# Fitting a nanobody to an EndoU nuclease domain

A tryptophan on a β-strand is the landmark of this site on the target, a bacterial EndoU nuclease domain-containing protein from Eubacteriales. Near it lie helices bearing nonpolar side chains and a polar, glycine-containing loop.

Target: MGSAKGAAEAGKLKSIGNGAWQSTEGLIYEQGSKQGNRVLHVLEHTSPDPSKPLHTVFNAGKDKVLGLVDEAWSMRGSVTSTLQKNGNQVLDIPMGKVIGTNGEATIRIVVENGTSKIVTSFPVK

Starting nanobody: QVQLVESGGGLVQAGGSLRLSCAASGFTDSMRIIYWYRQAPGKEREWVAAIMDFIGSREYADSVKGRFTISRDNAKNTVYLQMNSLKPEDTAVYYCYVEGKGRYWGQGTQVTVSA

Every structure here is modelled, and every effect on binding comes from a computed interface score rather than an experiment. Residues are numbered sequentially along each chain, not by an antibody scheme.

At the start, binder residues I33, Y35, A50, M52 and E59 surround that tryptophan, target W21. Binder M31, F54 and I55 meet the helices, while Y97, E99 and R103 of CDR3 meet the target loop from Q31 to N37. Each trial mutates the baseline, meaning the best binder so far.

## CDR2 and CDR3 across the site

Q: Binder F54 rests against target V39 and L43, while G56 has no steady partner. What do F54→L and G56→E do?

A: Predicted binding is weaker, and no reliable pose emerges. Leucine may cover the helix less well than a ring, or the added charge may be unwelcome. The pair does not separate these explanations.

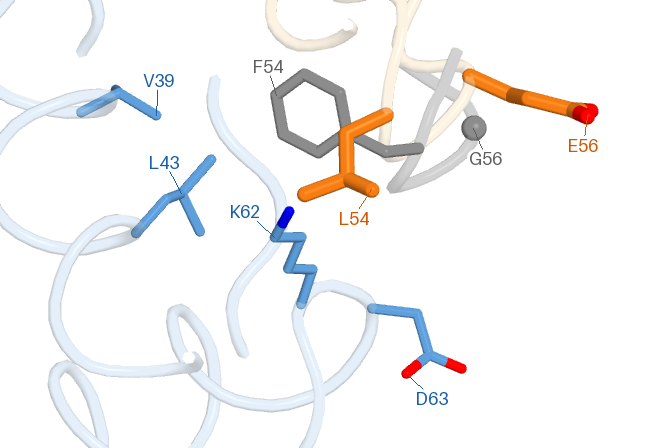
F54→L and G56→E near target V39, L43, K62 and D63, with old side chains gray, new ones orange and target residues blue. Dashes in these pictures mark polar contacts in a single prediction; the text counts only contacts that most of the models share.

Q: Binder E99 hydrogen-bonds to target Q31 and the backbone of N37, and also touches G36. What follows from E99→R?

A: Computed binding goes down sharply, and the binder cannot be placed with confidence. A longer, positive side chain probably suits this loop poorly, since it replaces a hydrogen-bond acceptor with a donor.

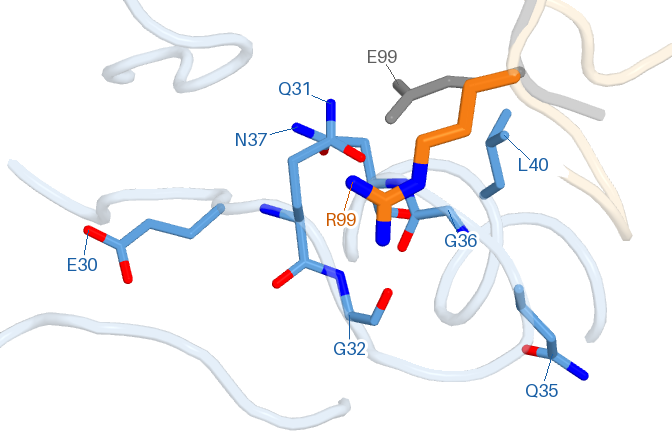
E99→R, laid onto the earlier design's pose, near target Q31, G36 and N37.

Q: Binder M52 lies among target L13, W21 and V39, whereas R58 makes no lasting contact. How do M52→I and R58→T fare?

A: The variant is inferior by the score, with an uncertain pose. Branched isoleucine may fit this nonpolar cluster less well than flexible methionine, though the second mutation could contribute.

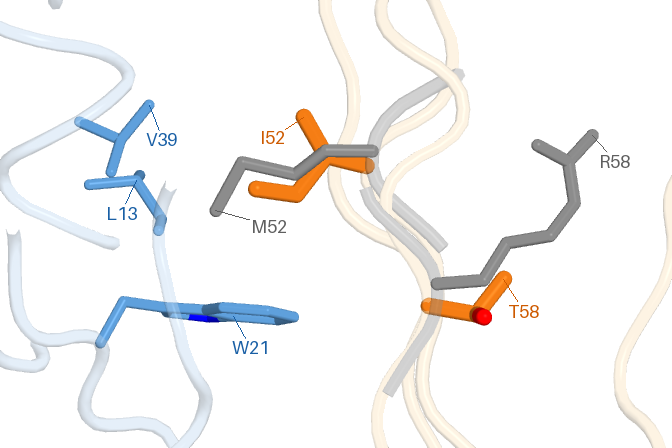
M52→I and R58→T, with target L13, W21 and V39.

Q: What happens with F54→Y alone, which adds a hydroxyl to the ring beside target V39 and L43?

A: Computed binding goes down. There is no dependable pose to inspect, but a polar group may be costly to bury against these hydrocarbon side chains.

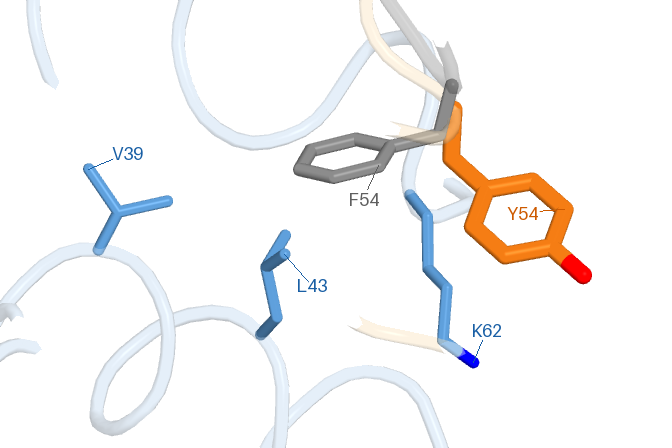
F54→Y near target V39, L43 and K62.

Q: Binder M52 touches target L13, W21 and V39, and binder I55 touches L13 and L66. What is the effect of M52→W with I55→S?

A: Predicted binding is much weaker, and the model settles on no clear arrangement. Tryptophan may crowd the cluster, serine may give up nonpolar contact, or both.

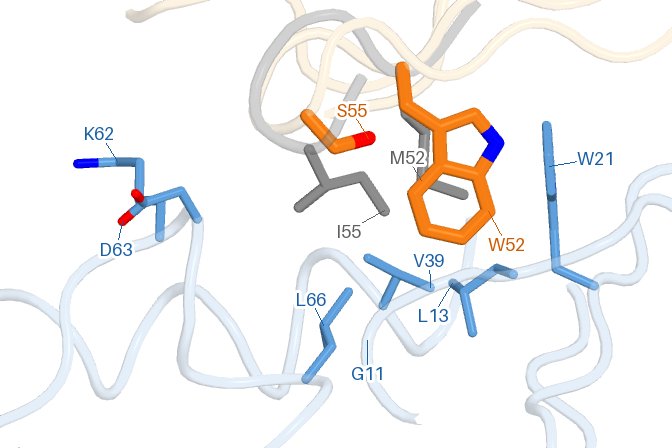
M52→W and I55→S, laid onto the earlier design's pose, near target L13, W21, V39 and L66.

Q: Binder G56 has no regular contact with the target. Does G56→K matter?

A: Computed binding is essentially unchanged, so the starting design remains the baseline. Lysine finds no partner either, which suggests that it points into solvent.

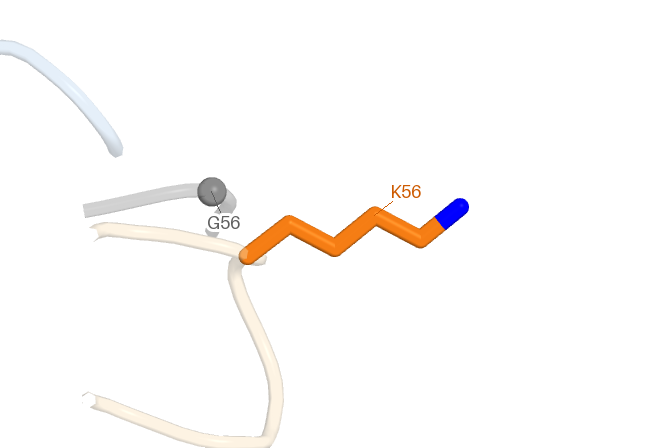
G56→K, with no target residue close enough to be drawn.

## Around the target's tryptophan

Q: Binder I34 in CDR1 has no steady target contact, and S57 in CDR2 only grazes target L13 and W21. What comes of I34→N with S57→L?

A: Computed binding goes up greatly, and both mutations enter the baseline. L57 settles against target W21, while N34 still has no partner. Binder F54 loses target V39, binder E59 loses target S15, and binder E99 loses its bond to the target N37 backbone. Better nonpolar cover of the tryptophan plausibly outweighs these losses, but an indirect effect of N34 cannot be excluded.

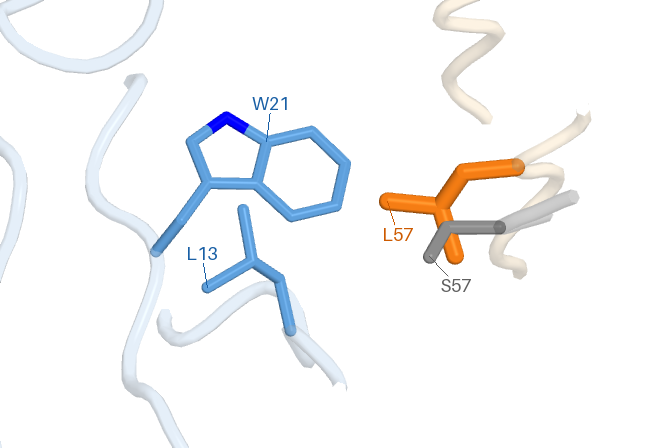
S57→L beside target L13 and W21.

Q: Binder Y35 touches target G19 and W21 and hydrogen-bonds to the latter, while binder I55 now leans on target K62. What do Y35→H and I55→R do?

A: The result is far inferior by the score and lacks a trustworthy pose. Histidine may be too short to keep tyrosine's bond, and arginine may be repelled by the target lysine.

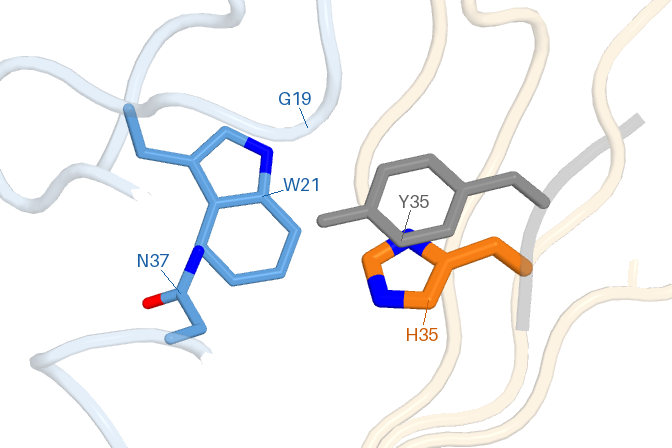
Y35→H near target G19, W21 and N37.

## The helical face

Q: With binder I55 resting on target K62, how does I55→Y compare?

A: Predicted binding is weaker. Yet tyrosine reaches target L43, K62 and L66 and hydrogen-bonds to the K62 backbone, while binder W47 and E59 gain contacts too. These gains do not explain the result, and they show why contacts alone are an unsafe guide.

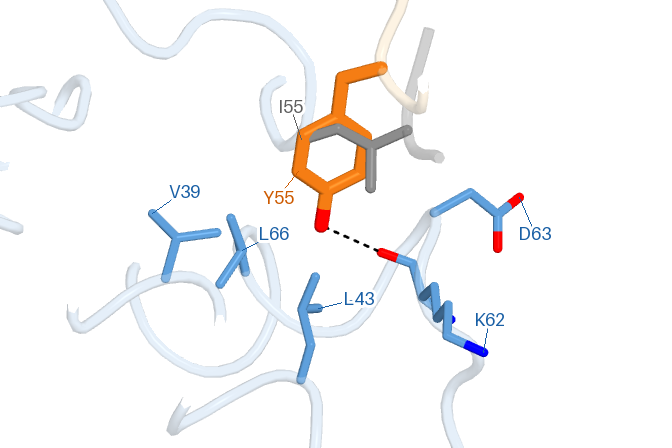
I55→Y among target L43, K62, D63 and L66.

Q: Binder M31 in CDR1 spans target L43 and K62. What does M31→V change?

A: Computed binding goes down. Valine keeps K62 but loses L43, probably for lack of reach. Binder R103 also loses its hydrogen bond to the target G32 backbone.

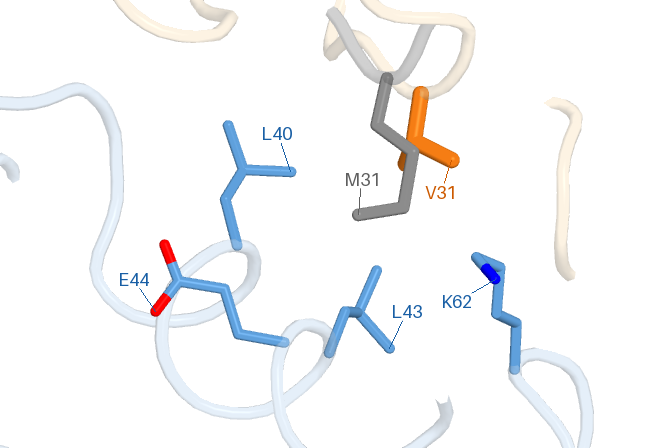
M31→V near target L40, L43, E44 and K62.

## The centre and its flanks

Q: Binder M52 contacts target L13, W21 and V39, while binder E99 bonds to target Q31 and touches N37. What about M52→I with E99→S?

A: By the score, this pair is inferior. Isoleucine retains only W21, and serine keeps the Q31 bond but leaves N37. Binder Y35 gains a bond to target N37 while losing its packing against W21. Thinner cover of the nonpolar cluster is a likely cost, although neither mutation is isolated.

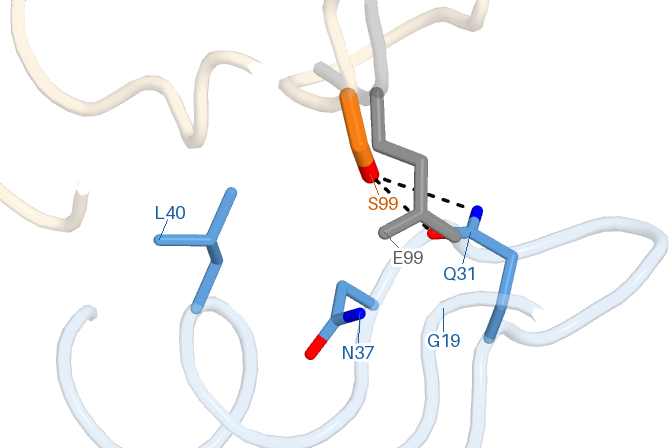
E99→S near target G19, Q31, N37 and L40.

Q: Binder M31 meets target L43 and K62, and binder I55 also meets K62. How do M31→P and I55→L perform?

A: They make predicted binding weaker. Proline keeps both partners, but leucine only brushes target K62, D63 and L66, and binder R103 loses its bond to target G32. A stiffened CDR1 or a looser fit at position 55 could be responsible.

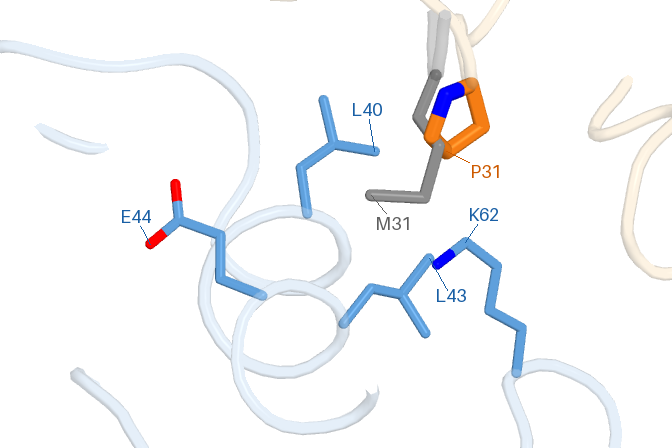
M31→P near target L40, L43, E44 and K62.

Q: Binder Y35 hydrogen-bonds to target W21, and binder E99 to target Q31. What results from Y35→V with E99→N?

A: Computed binding goes down. Valine has no steady contact, and asparagine bonds to target N37 instead of Q31. Losing the tyrosine's reach, the negative charge or both may explain the drop.

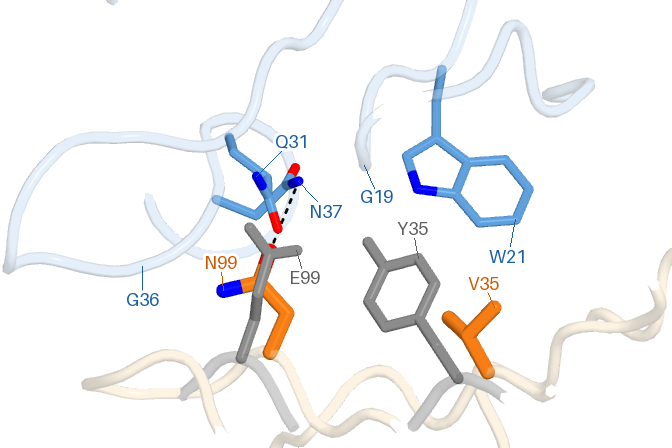
Y35→V and E99→N near target G19, W21, Q31 and N37.

Q: Binder D29 has no lasting partner, and L57 lies against target W21. What do D29→S and L57→I bring?

A: Predicted binding is weaker, even though isoleucine touches target G11, L13 and W21. S29 stays out of contact. The contacts offer no clear reason, and either mutation could be the cause.

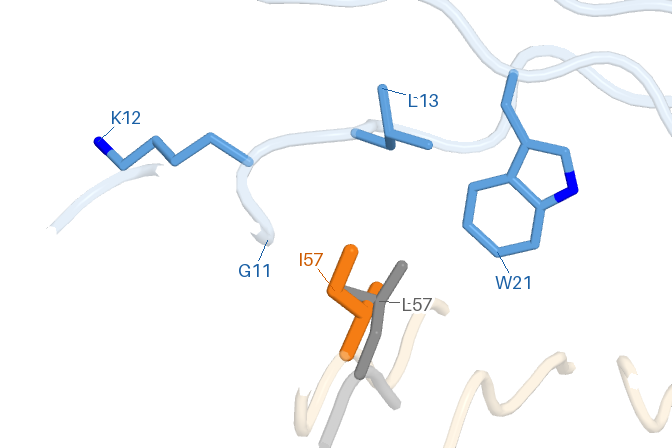
L57→I beside target G11, K12, L13 and W21.

Q: Binder F54 now covers target L40 and L43, and binder Y97 hydrogen-bonds to target Q31. How does F54→L with Y97→W turn out?

A: It is inferior by the score. Leucine touches target K62 instead, tryptophan meets Q31 without a hydrogen bond, and binder M52 loses target L13. Both the lost helix cover and the missing hydroxyl may matter.

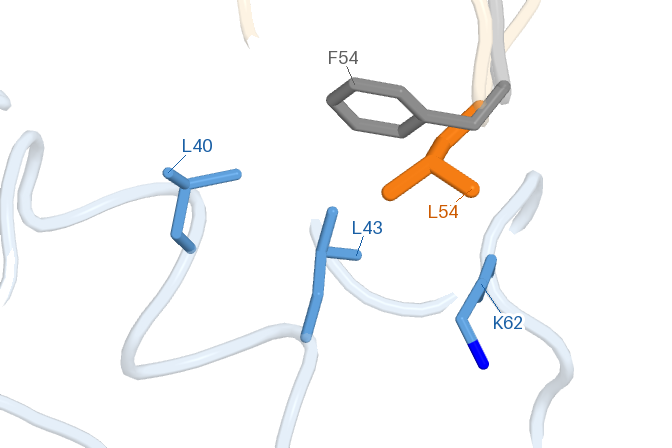
F54→L near target L40, L43 and K62.

Q: The methyl group of binder A50 sits against target W21. What happens with A50→W?

A: Computed binding goes down. The new ring still touches W21, but the pose shifts. Binder Y35 loses its bond to target W21 and its contact with G19, and binder Y37 loses a bond to the G19 backbone. The extra bulk probably pushes these neighbours out of place.

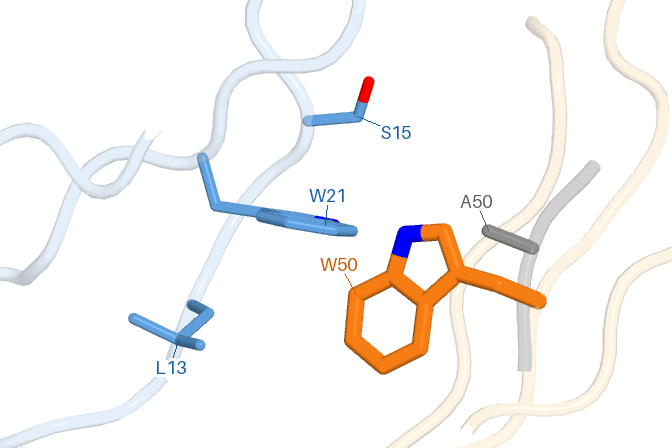
A50→W near target L13, S15 and W21.

## CDR3 and the polar loop

Q: Binder E99 bonds to target Q31 and lies against both Q31 and N37. What does shortening it by E99→D do?

A: Predicted binding is stronger, and D99 joins the baseline. Aspartate touches Q31 without the hydrogen bond, and binder Y97 gains packing against Q31. Binder I33 loses target L40, and binder Y37 loses its bond to target G19. The contacts do not readily explain the gain, though a shorter acid may fit more easily while preserving the charge.

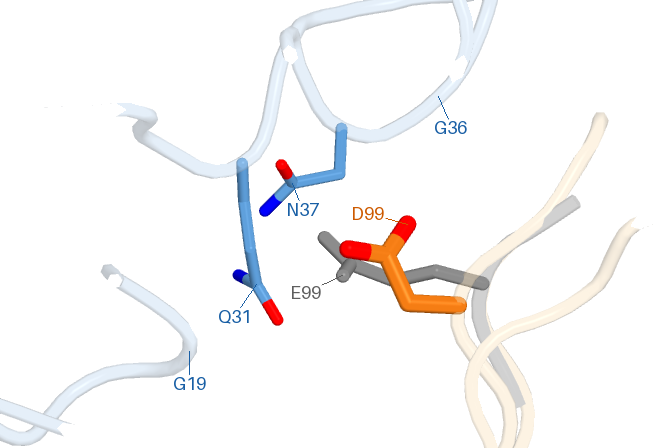
E99→D near target G19, Q31, G36 and N37.

Q: Binder Y35 engages target G19 and W21. Binder R103 lies along target Q31 and S33 and bonds to the backbone of G32 and S33. What follows from Y35→S with R103→K?

A: Computed binding goes down. Serine makes no steady contact and lysine keeps only Q31, although binder I33 and Y37 regain their lost contacts. Serine is probably too short, and lysine may be unable to reproduce arginine's spread of hydrogen-bond donors. Their separate costs are unknown.

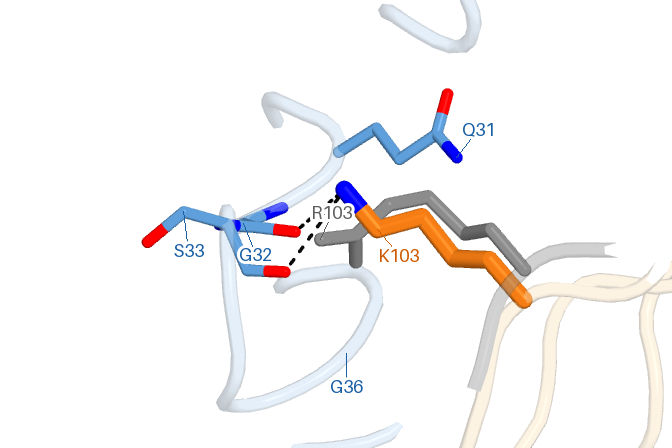
R103→K near target Q31, G32, S33 and G36.

## The whole interface

The best design carries I34→N, S57→L and E99→D. Its predicted binding is much stronger than that of the start, and its interface is modelled with confidence.

Final nanobody: QVQLVESGGGLVQAGGSLRLSCAASGFTDSMRINYWYRQAPGKEREWVAAIMDFIGLREYADSVKGRFTISRDNAKNTVYLQMNSLKPEDTAVYYCYVDGKGRYWGQGTQVTVSA

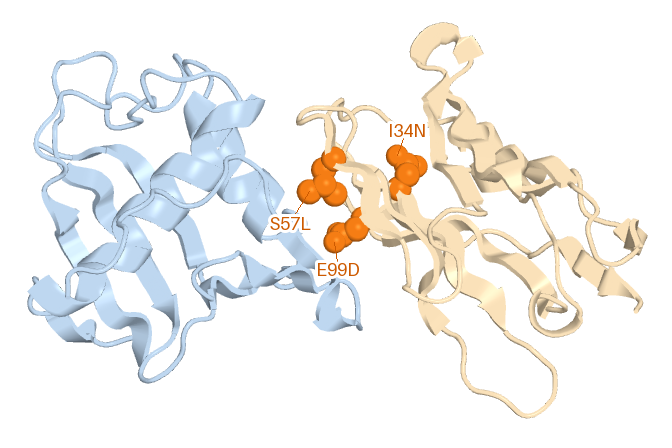
The final complex, with the target pale blue, the binder pale orange and side chains that differ from the start as orange spheres.

The predictions favor a close-fitting collar around target W21: a hydrogen-bonding tyrosine at binder position 35, a small residue at 50, flexible methionine at 52 and leucine at 57, whose gain is seen only together with N34. Against the target helices, they favor nonpolar M31, F54 and I55 on the binder. At the polar loop, they favor a short acid at binder position 99, alongside Y97 bonding to target Q31 and R103 bonding to the loop's backbone.

On the evidence of single mutations, the predictions argue against great bulk at 50, arginine at 99, valine at 31 and tyrosine at 54 or 55. Paired mutations suggest, less firmly, that position 35 should not be shortened and that position 52 should be neither branched nor enlarged.